Side-chain choices in a minibinder against a cyclic nucleotide-binding domain

The target was a cyclic nucleotide-binding domain-containing protein from an unclassified Chloroflexota bacterium, or possibly just one domain of it.

Target sequence: MPTTSIDFLKRVSMFEDLDQKSLEAIANAAVEQRYEPGQDIVRQGDTGVGAFIIRSGKVDVLQDRGGKETKIATLGPGDVFGEMALLDEFPRSATVRALEPTTALGIQRWHFRGILESHPQIALALLPMLTRRIRNAEHMLPEAARH

Starting minibinder, 80 residues: SAEELKAEERKLAPQLIDTLQALMKAVFALEHDVKIWLKAGGKDPKLQKIAVDSLHSVKYNAREFQKVVAKANAVKKAMQ

Predicted starting complex, target first:
Amino acid sequence: MPTTSIDFLKRVSMFEDLDQKSLEAIANAAVEQRYEPGQDIVRQGDTGVGAFIIRSGKVDVLQDRGGKETKIATLGPGDVFGEMALLDEFPRSATVRALEPTTALGIQRWHFRGILESHPQIALALLPMLTRRIRNAEHMLPEAARH
Amino acid sequence: SAEELKAEERKLAPQLIDTLQALMKAVFALEHDVKIWLKAGGKDPKLQKIAVDSLHSVKYNAREFQKVVAKANAVKKAMQ
Repeated sequence: MPTTSIDFLKRVSMFEDLDQKSLEAIANAAVEQRYEPGQDIVRQGDTGVGAFIIRSGKVDVLQDRGGKETKIATLGPGDVFGEMALLDEFPRSATVRALEPTTALGIQRWHFRGILESHPQIALALLPMLTRRIRNAEHMLPEAARH
Repeated sequence: SAEELKAEERKLAPQLIDTLQALMKAVFALEHDVKIWLKAGGKDPKLQKIAVDSLHSVKYNAREFQKVVAKANAVKKAMQ
């Protein structure tokens, strides 16, 4: 059984519009990793080295707000996290912790940059995530100030 | 010519990467500045201005990225 299935990657919404060669490049760069319940896959504040795609299992997204861990989301198969680290050294904005036995595909920043040099159209796959983050942050500002 | 279009495509790849990277940096700064403003109570006008300036930077960098995307799409269309 191959390490990473192209059929699985097609079901990841971020990659759904990518052509076969782009999906193959991502599959070849992805490294499967396993996590036990309670393990932190990434920790808030750490320098990120790549992104993860959940293949199976379930994780909580947690933020320290005033010294208290607050759950802000739960993610499952096909969800992506840590994508901000794919092109630059960004601190992780949240801790991601496995709720159950979880398998995730890791893609390191240096691998992804190499993929982009060969398949630059993959850059468009990041745009919907960036748009969502922009809109979420903008919504927190007063409407008059957003113009 | 086909050769000229391929050369243009190769020049556009680093521009896509660079402008995407700049956009991602701007988005990180916006999120950071909004968080600081909210942590201070969401009423500090200096912190609000910093966050709004970061939003303007995001909009600028998004436009720059879209320009390169548009060029890349045009080259790809011409190559058919």

The site was mostly helical. It offered a nonpolar stretch running from Pro120 through Leu124, Leu130 and Ile134 to Leu141, with Leu87 and Leu116 alongside and charged residues such as Asp88, Arg113 and Glu138 nearby. The binder met it with two helices. All structures and binding effects described here, however plausible, were computed rather than measured. Each swap changed the binder, and each round was compared with the current lead, initially the starting design.

Round 1 tried I17Y, and the bottom line was far poorer predicted binding. On the binder's first helix, Ile17 had rested against target Leu116 and Glu117. The variant could not be placed reliably, so a poor fit for the bulkier, more polar tyrosine was only an inference. Ile17 stayed.

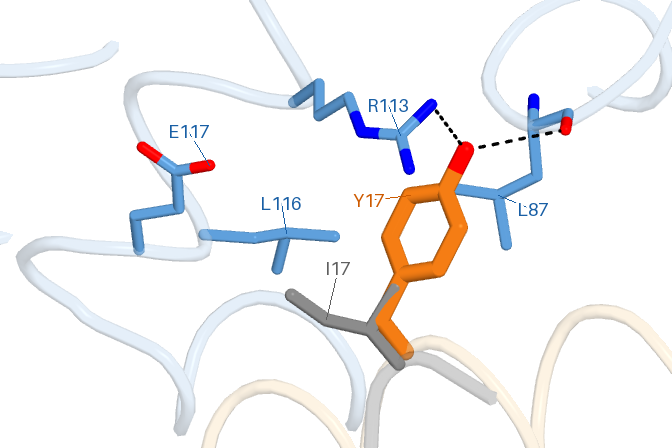
I17Y, with the old side chain gray, the new one orange, and target Leu87, Arg113, Leu116 and Glu117 blue. In every panel, a dashed line is a polar contact in that particular model; the text counts only contacts that most of the models share.

Round 2 paired Q21N with K25R, which made the binder bind worse in the prediction. Binder Gln21 had hydrogen-bonded to target Asp88 and the Leu87 backbone, while Lys25 formed a salt bridge with Asp88 and touched Phe90. No dependable pose emerged, neither swap could be blamed alone, and both were dropped.

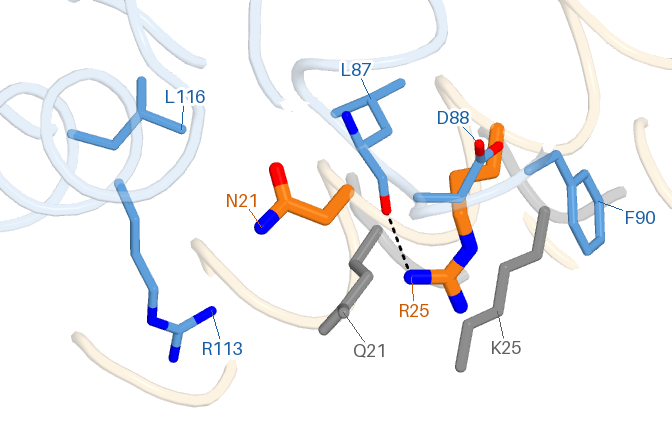
Q21N and K25R beside target Leu87, Asp88 and Phe90.

Round 3 combined A13I and V69A, which seemed to leave predicted affinity far higher. Binder Ile13 reached target Glu117 as well as Pro120, whereas Ala69, on the second helix, largely gave up valine's contact with target Leu124. Binder Leu16 shifted from Pro120 to Leu124, among other rearrangements. Fuller packing at position 13 was a plausible cause, but neither swap was isolated. This design became the current lead.

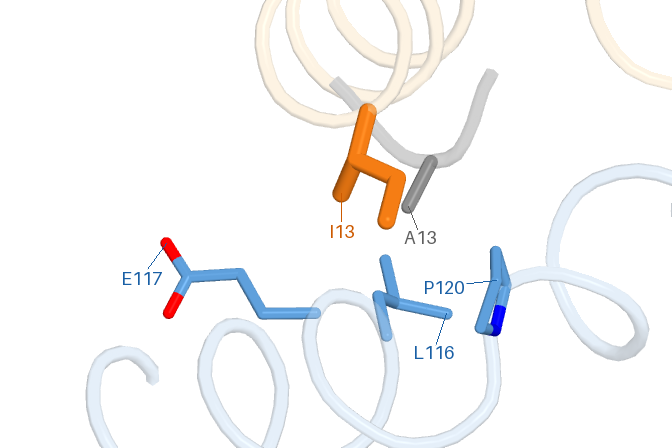
A13I beside target Leu116, Glu117 and Pro120.

With V34L and F65Y in round 4, computed binding went down. Binder Leu34 kept target Met140 and Leu141 and added Ala137. Binder Tyr65 stayed on target Leu127 but traded packing on Leu124 for a hydrogen bond to the Ala123 backbone. Crowding at position 34, or a hydroxyl among leucines, may have outweighed the added contacts. Neither swap was kept.

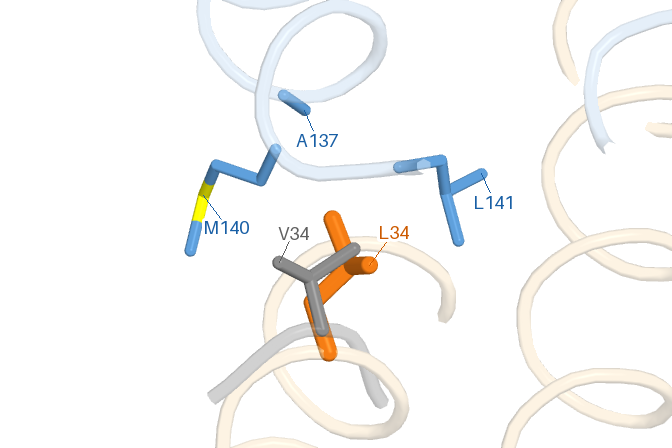
V34L beside target Ala137, Met140 and Leu141.

The bottom line on Q21F, in round 5, was improved predicted binding. The binder's glutamine had touched target Leu87 and hydrogen-bonded to its backbone. Phenylalanine lost that bond but lay against Leu87, Phe112 and Leu116. This nonpolar cluster apparently suited an aromatic ring better than an amide, and Phe21 joined the current lead.

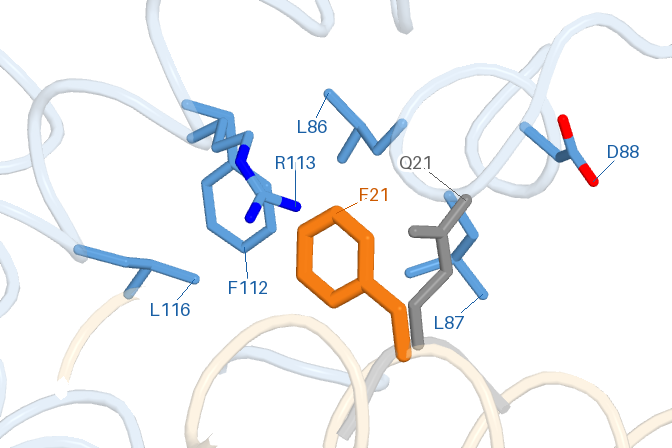
Q21F among target Leu87, Phe112, Arg113 and Leu116.

In round 6, V58G and A69L gave a binder expected to bind about as before. On its second helix, Gly58 nearly lost touch with target Ile134, while Leu69 restored packing on Leu124. A loss and a gain may have cancelled, or both may have mattered little. The current lead stood.

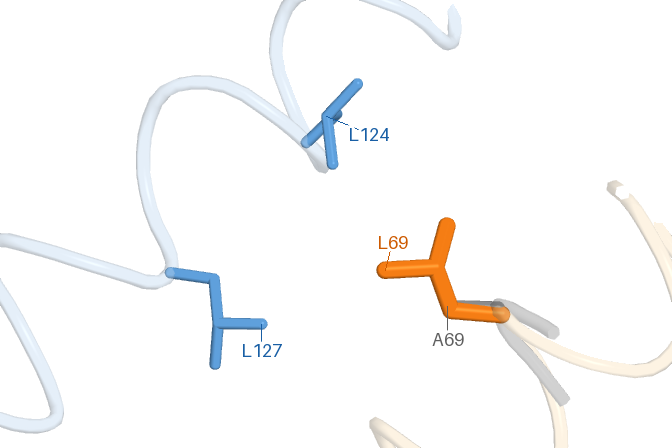
A69L beside target Leu124 and Leu127.

Round 7 introduced A72Y, which appeared to leave modelled affinity higher. Ala72, on the binder's second helix, had made no lasting contact, but tyrosine reached target Pro120 and Leu124. Aromatic rings pack well against proline and leucine, so covering more nonpolar surface was the likely benefit. Tyr72 was carried forward in the current lead.

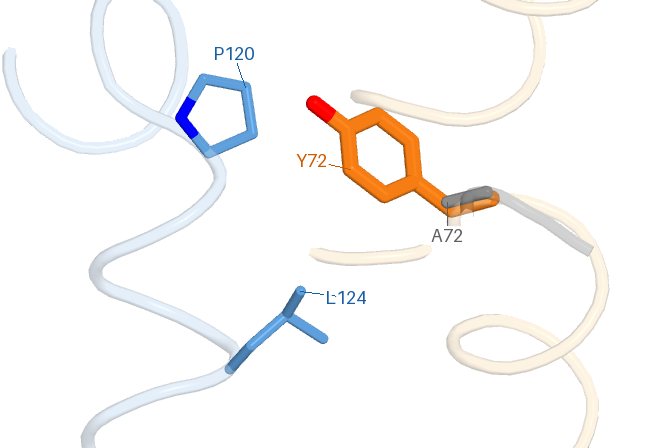
A72Y beside target Pro120 and Leu124.

With L30I in round 8, predicted binding stayed put. Both isomers rested on target Ala137, suggesting that this contact was insensitive to where the binder's side chain branched. Leu30 remained.

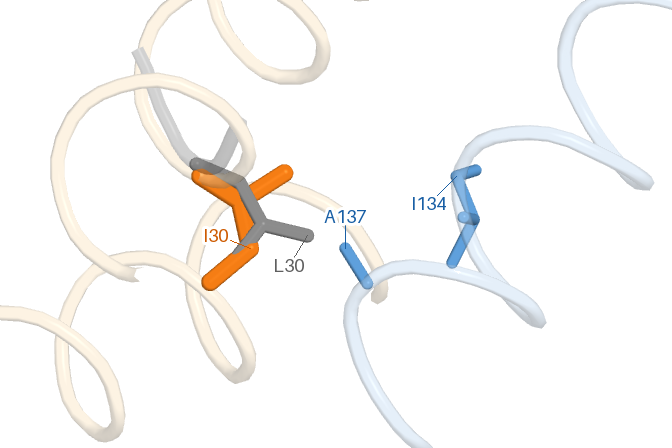
L30I beside target Ile134 and Ala137.

Round 9 tried M24I, and the bottom line was essentially unaffected computed binding. Like methionine, the binder's isoleucine lay against target Leu87 and Leu130. Those leucines seemed to accept either a flexible or a branched nonpolar partner. Met24 was retained.

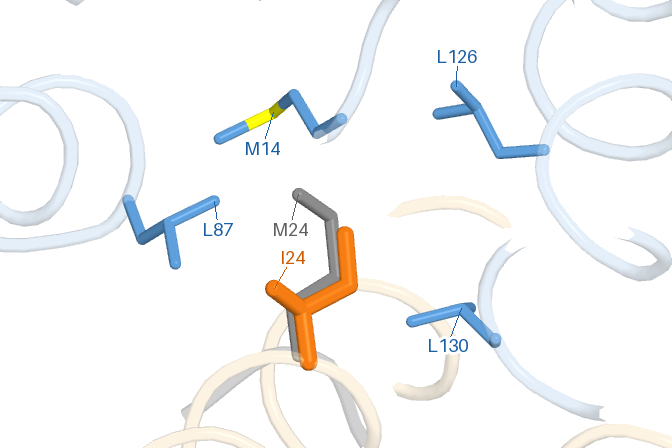
M24I among target Met14, Leu87, Leu126 and Leu130.

In round 10, P14K made the binder bind no differently in the prediction. Its Pro14 had only grazed target Arg113, and lysine did the same. The new positive charge was probably too peripheral for repulsion to matter, and the swap was set aside.

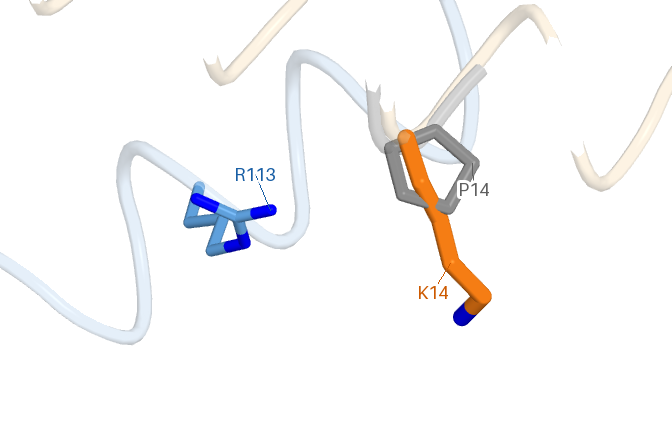
P14K beside target Arg113.

Round 11 brought F28L and Q66V, which seemed to leave predicted affinity where it was. Binder Leu28 kept target Glu83 and Met84 but lost the ring's contacts with Leu87 and Arg133. Binder position 66 merely brushed target Leu127 either way. The ring's longer reach looked dispensable in this pairing, but the current lead was unchanged.

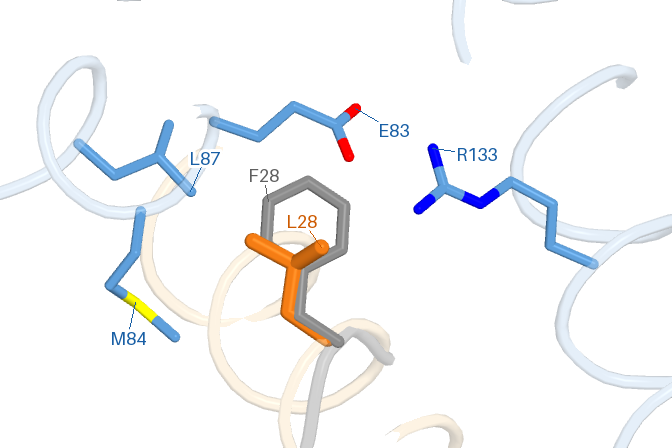
F28L among target Glu83, Met84, Leu87 and Arg133.

With P14W in round 12, modelled binding held about level. Where the binder's proline had skimmed target Arg113, tryptophan skimmed Glu117 too, without settling on either. Bulk apparently added little at the edge of the interface, and Pro14 stayed.

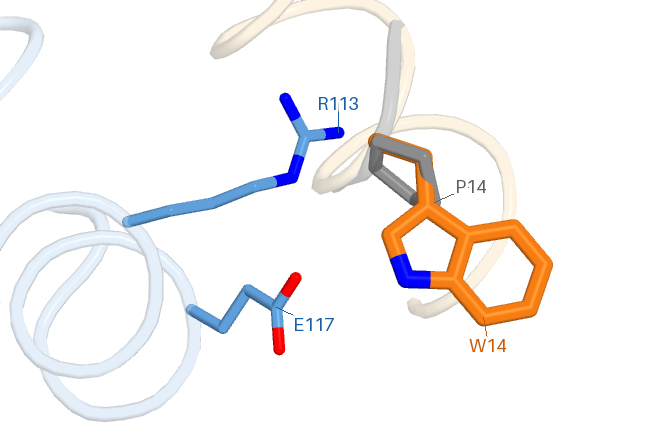
P14W beside target Arg113 and Glu117.

The bottom line on L16I, in round 13, was little change in predicted binding. Binder Leu16 had sat against target Ala123 and Leu124, whereas isoleucine touched these and Pro120 only lightly. The contacts did not explain why looser packing carried no clear cost. The swap was not adopted.

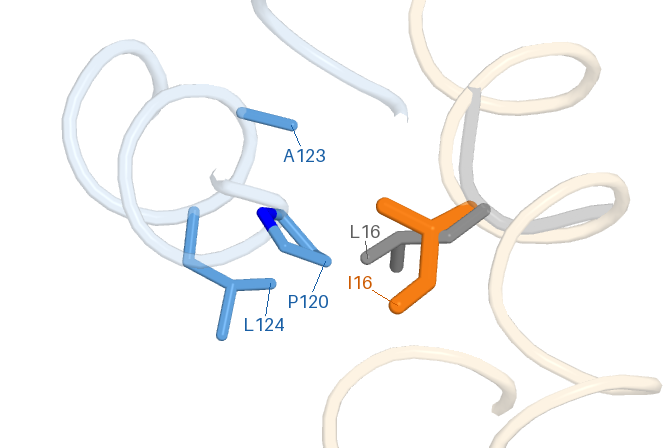
L16I beside target Pro120, Ala123 and Leu124.

In round 14, D18Q gave a binder computed to bind much the same. Its Asp18 had formed a salt bridge with target Arg113, while neutral glutamine found no stable partner. Water competes for charged groups, which may have made that bridge worth little. Asp18 stayed.

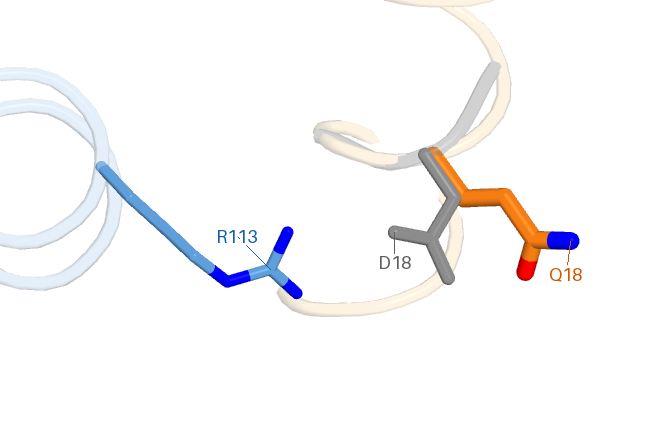
D18Q beside target Arg113.

Round 15 combined L16I with K25G, which appeared to leave expected affinity about where it was. Binder Ile16 again made only glancing contact. Gly25 lost lysine's salt bridge with target Asp88 and its packing on Phe90, and scarcely reached Leu87. Since L16I alone had been neutral, Lys25 seemed to contribute little in this design. Neither swap was carried forward.

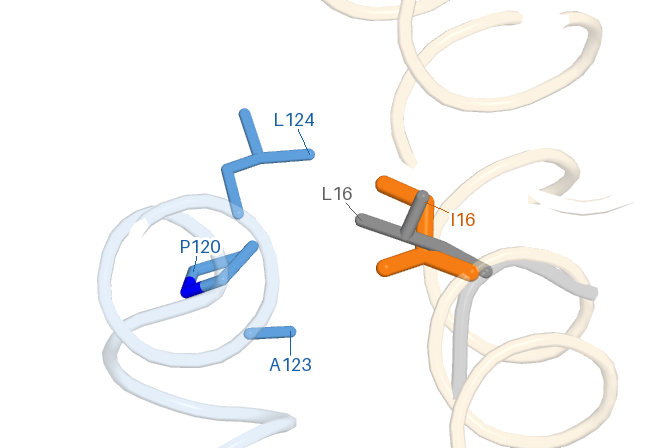
L16I near target Pro120, Ala123 and Leu124.

With K59E in round 16, predicted binding stayed put. Lys59, on the binder's second helix, had formed a salt bridge with target Glu138, and glutamate put a like charge there instead. The contacts would have suggested a penalty, though water may have screened the charges. Lys59 was kept.

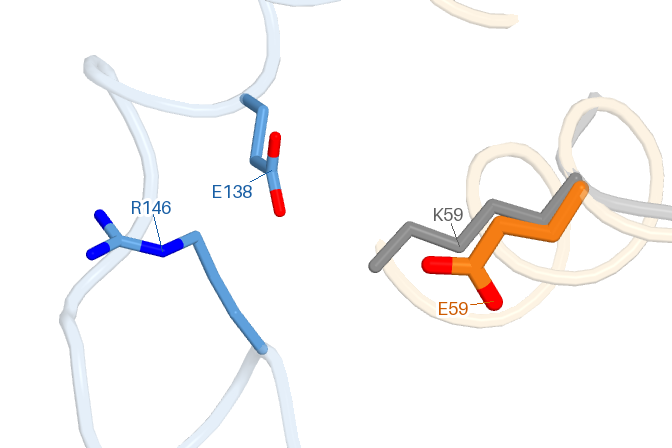
K59E beside target Glu138 and Arg146.

The best design overall was the one from round 7. It carried A13I, Q21F, V69A and A72Y, had a confidently modelled interface, and was predicted to bind far better than the start.

Final sequence: SAEELKAEERKLIPQLIDTLFALMKAVFALEHDVKIWLKAGGKDPKLQKIAVDSLHSVKYNAREFQKVAAKYNAVKKAMQ

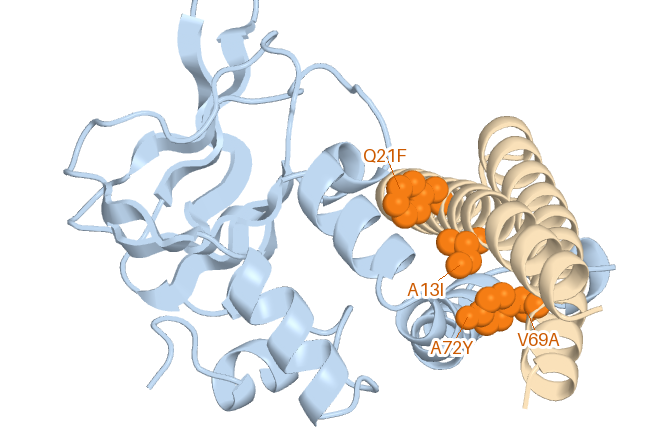
The whole final complex, with the target pale blue, the binder pale orange, and side chains that differ from the start as orange spheres.

Against this target, the predictions favored broad nonpolar packing from both helices. The clearest evidence was for aromatic rings at binder position 21, against target Leu87, Phe112 and Leu116, and at position 72, against Pro120 and Leu124. Isoleucine at 13, near target Glu117 and Pro120, was strongly favored together with alanine at 69. Binder Leu20, Leu23, Val27, Trp37 and Leu55 also lined the interface but were never varied.

The predictions favored keeping isoleucine at 17 and avoiding tyrosine there. They also argued against Q21N with K25R and V34L with F65Y, each judged only as a pair. Other nonpolar side chains were tolerated at 16, 24, 28 and 30, position 14 accepted very different residues, and the salt bridges from 18, 25 and 59 each appeared expendable. Added bulk was not enough in itself: the computed gains came with side chains that fitted the target's patches around Leu116 and Pro120.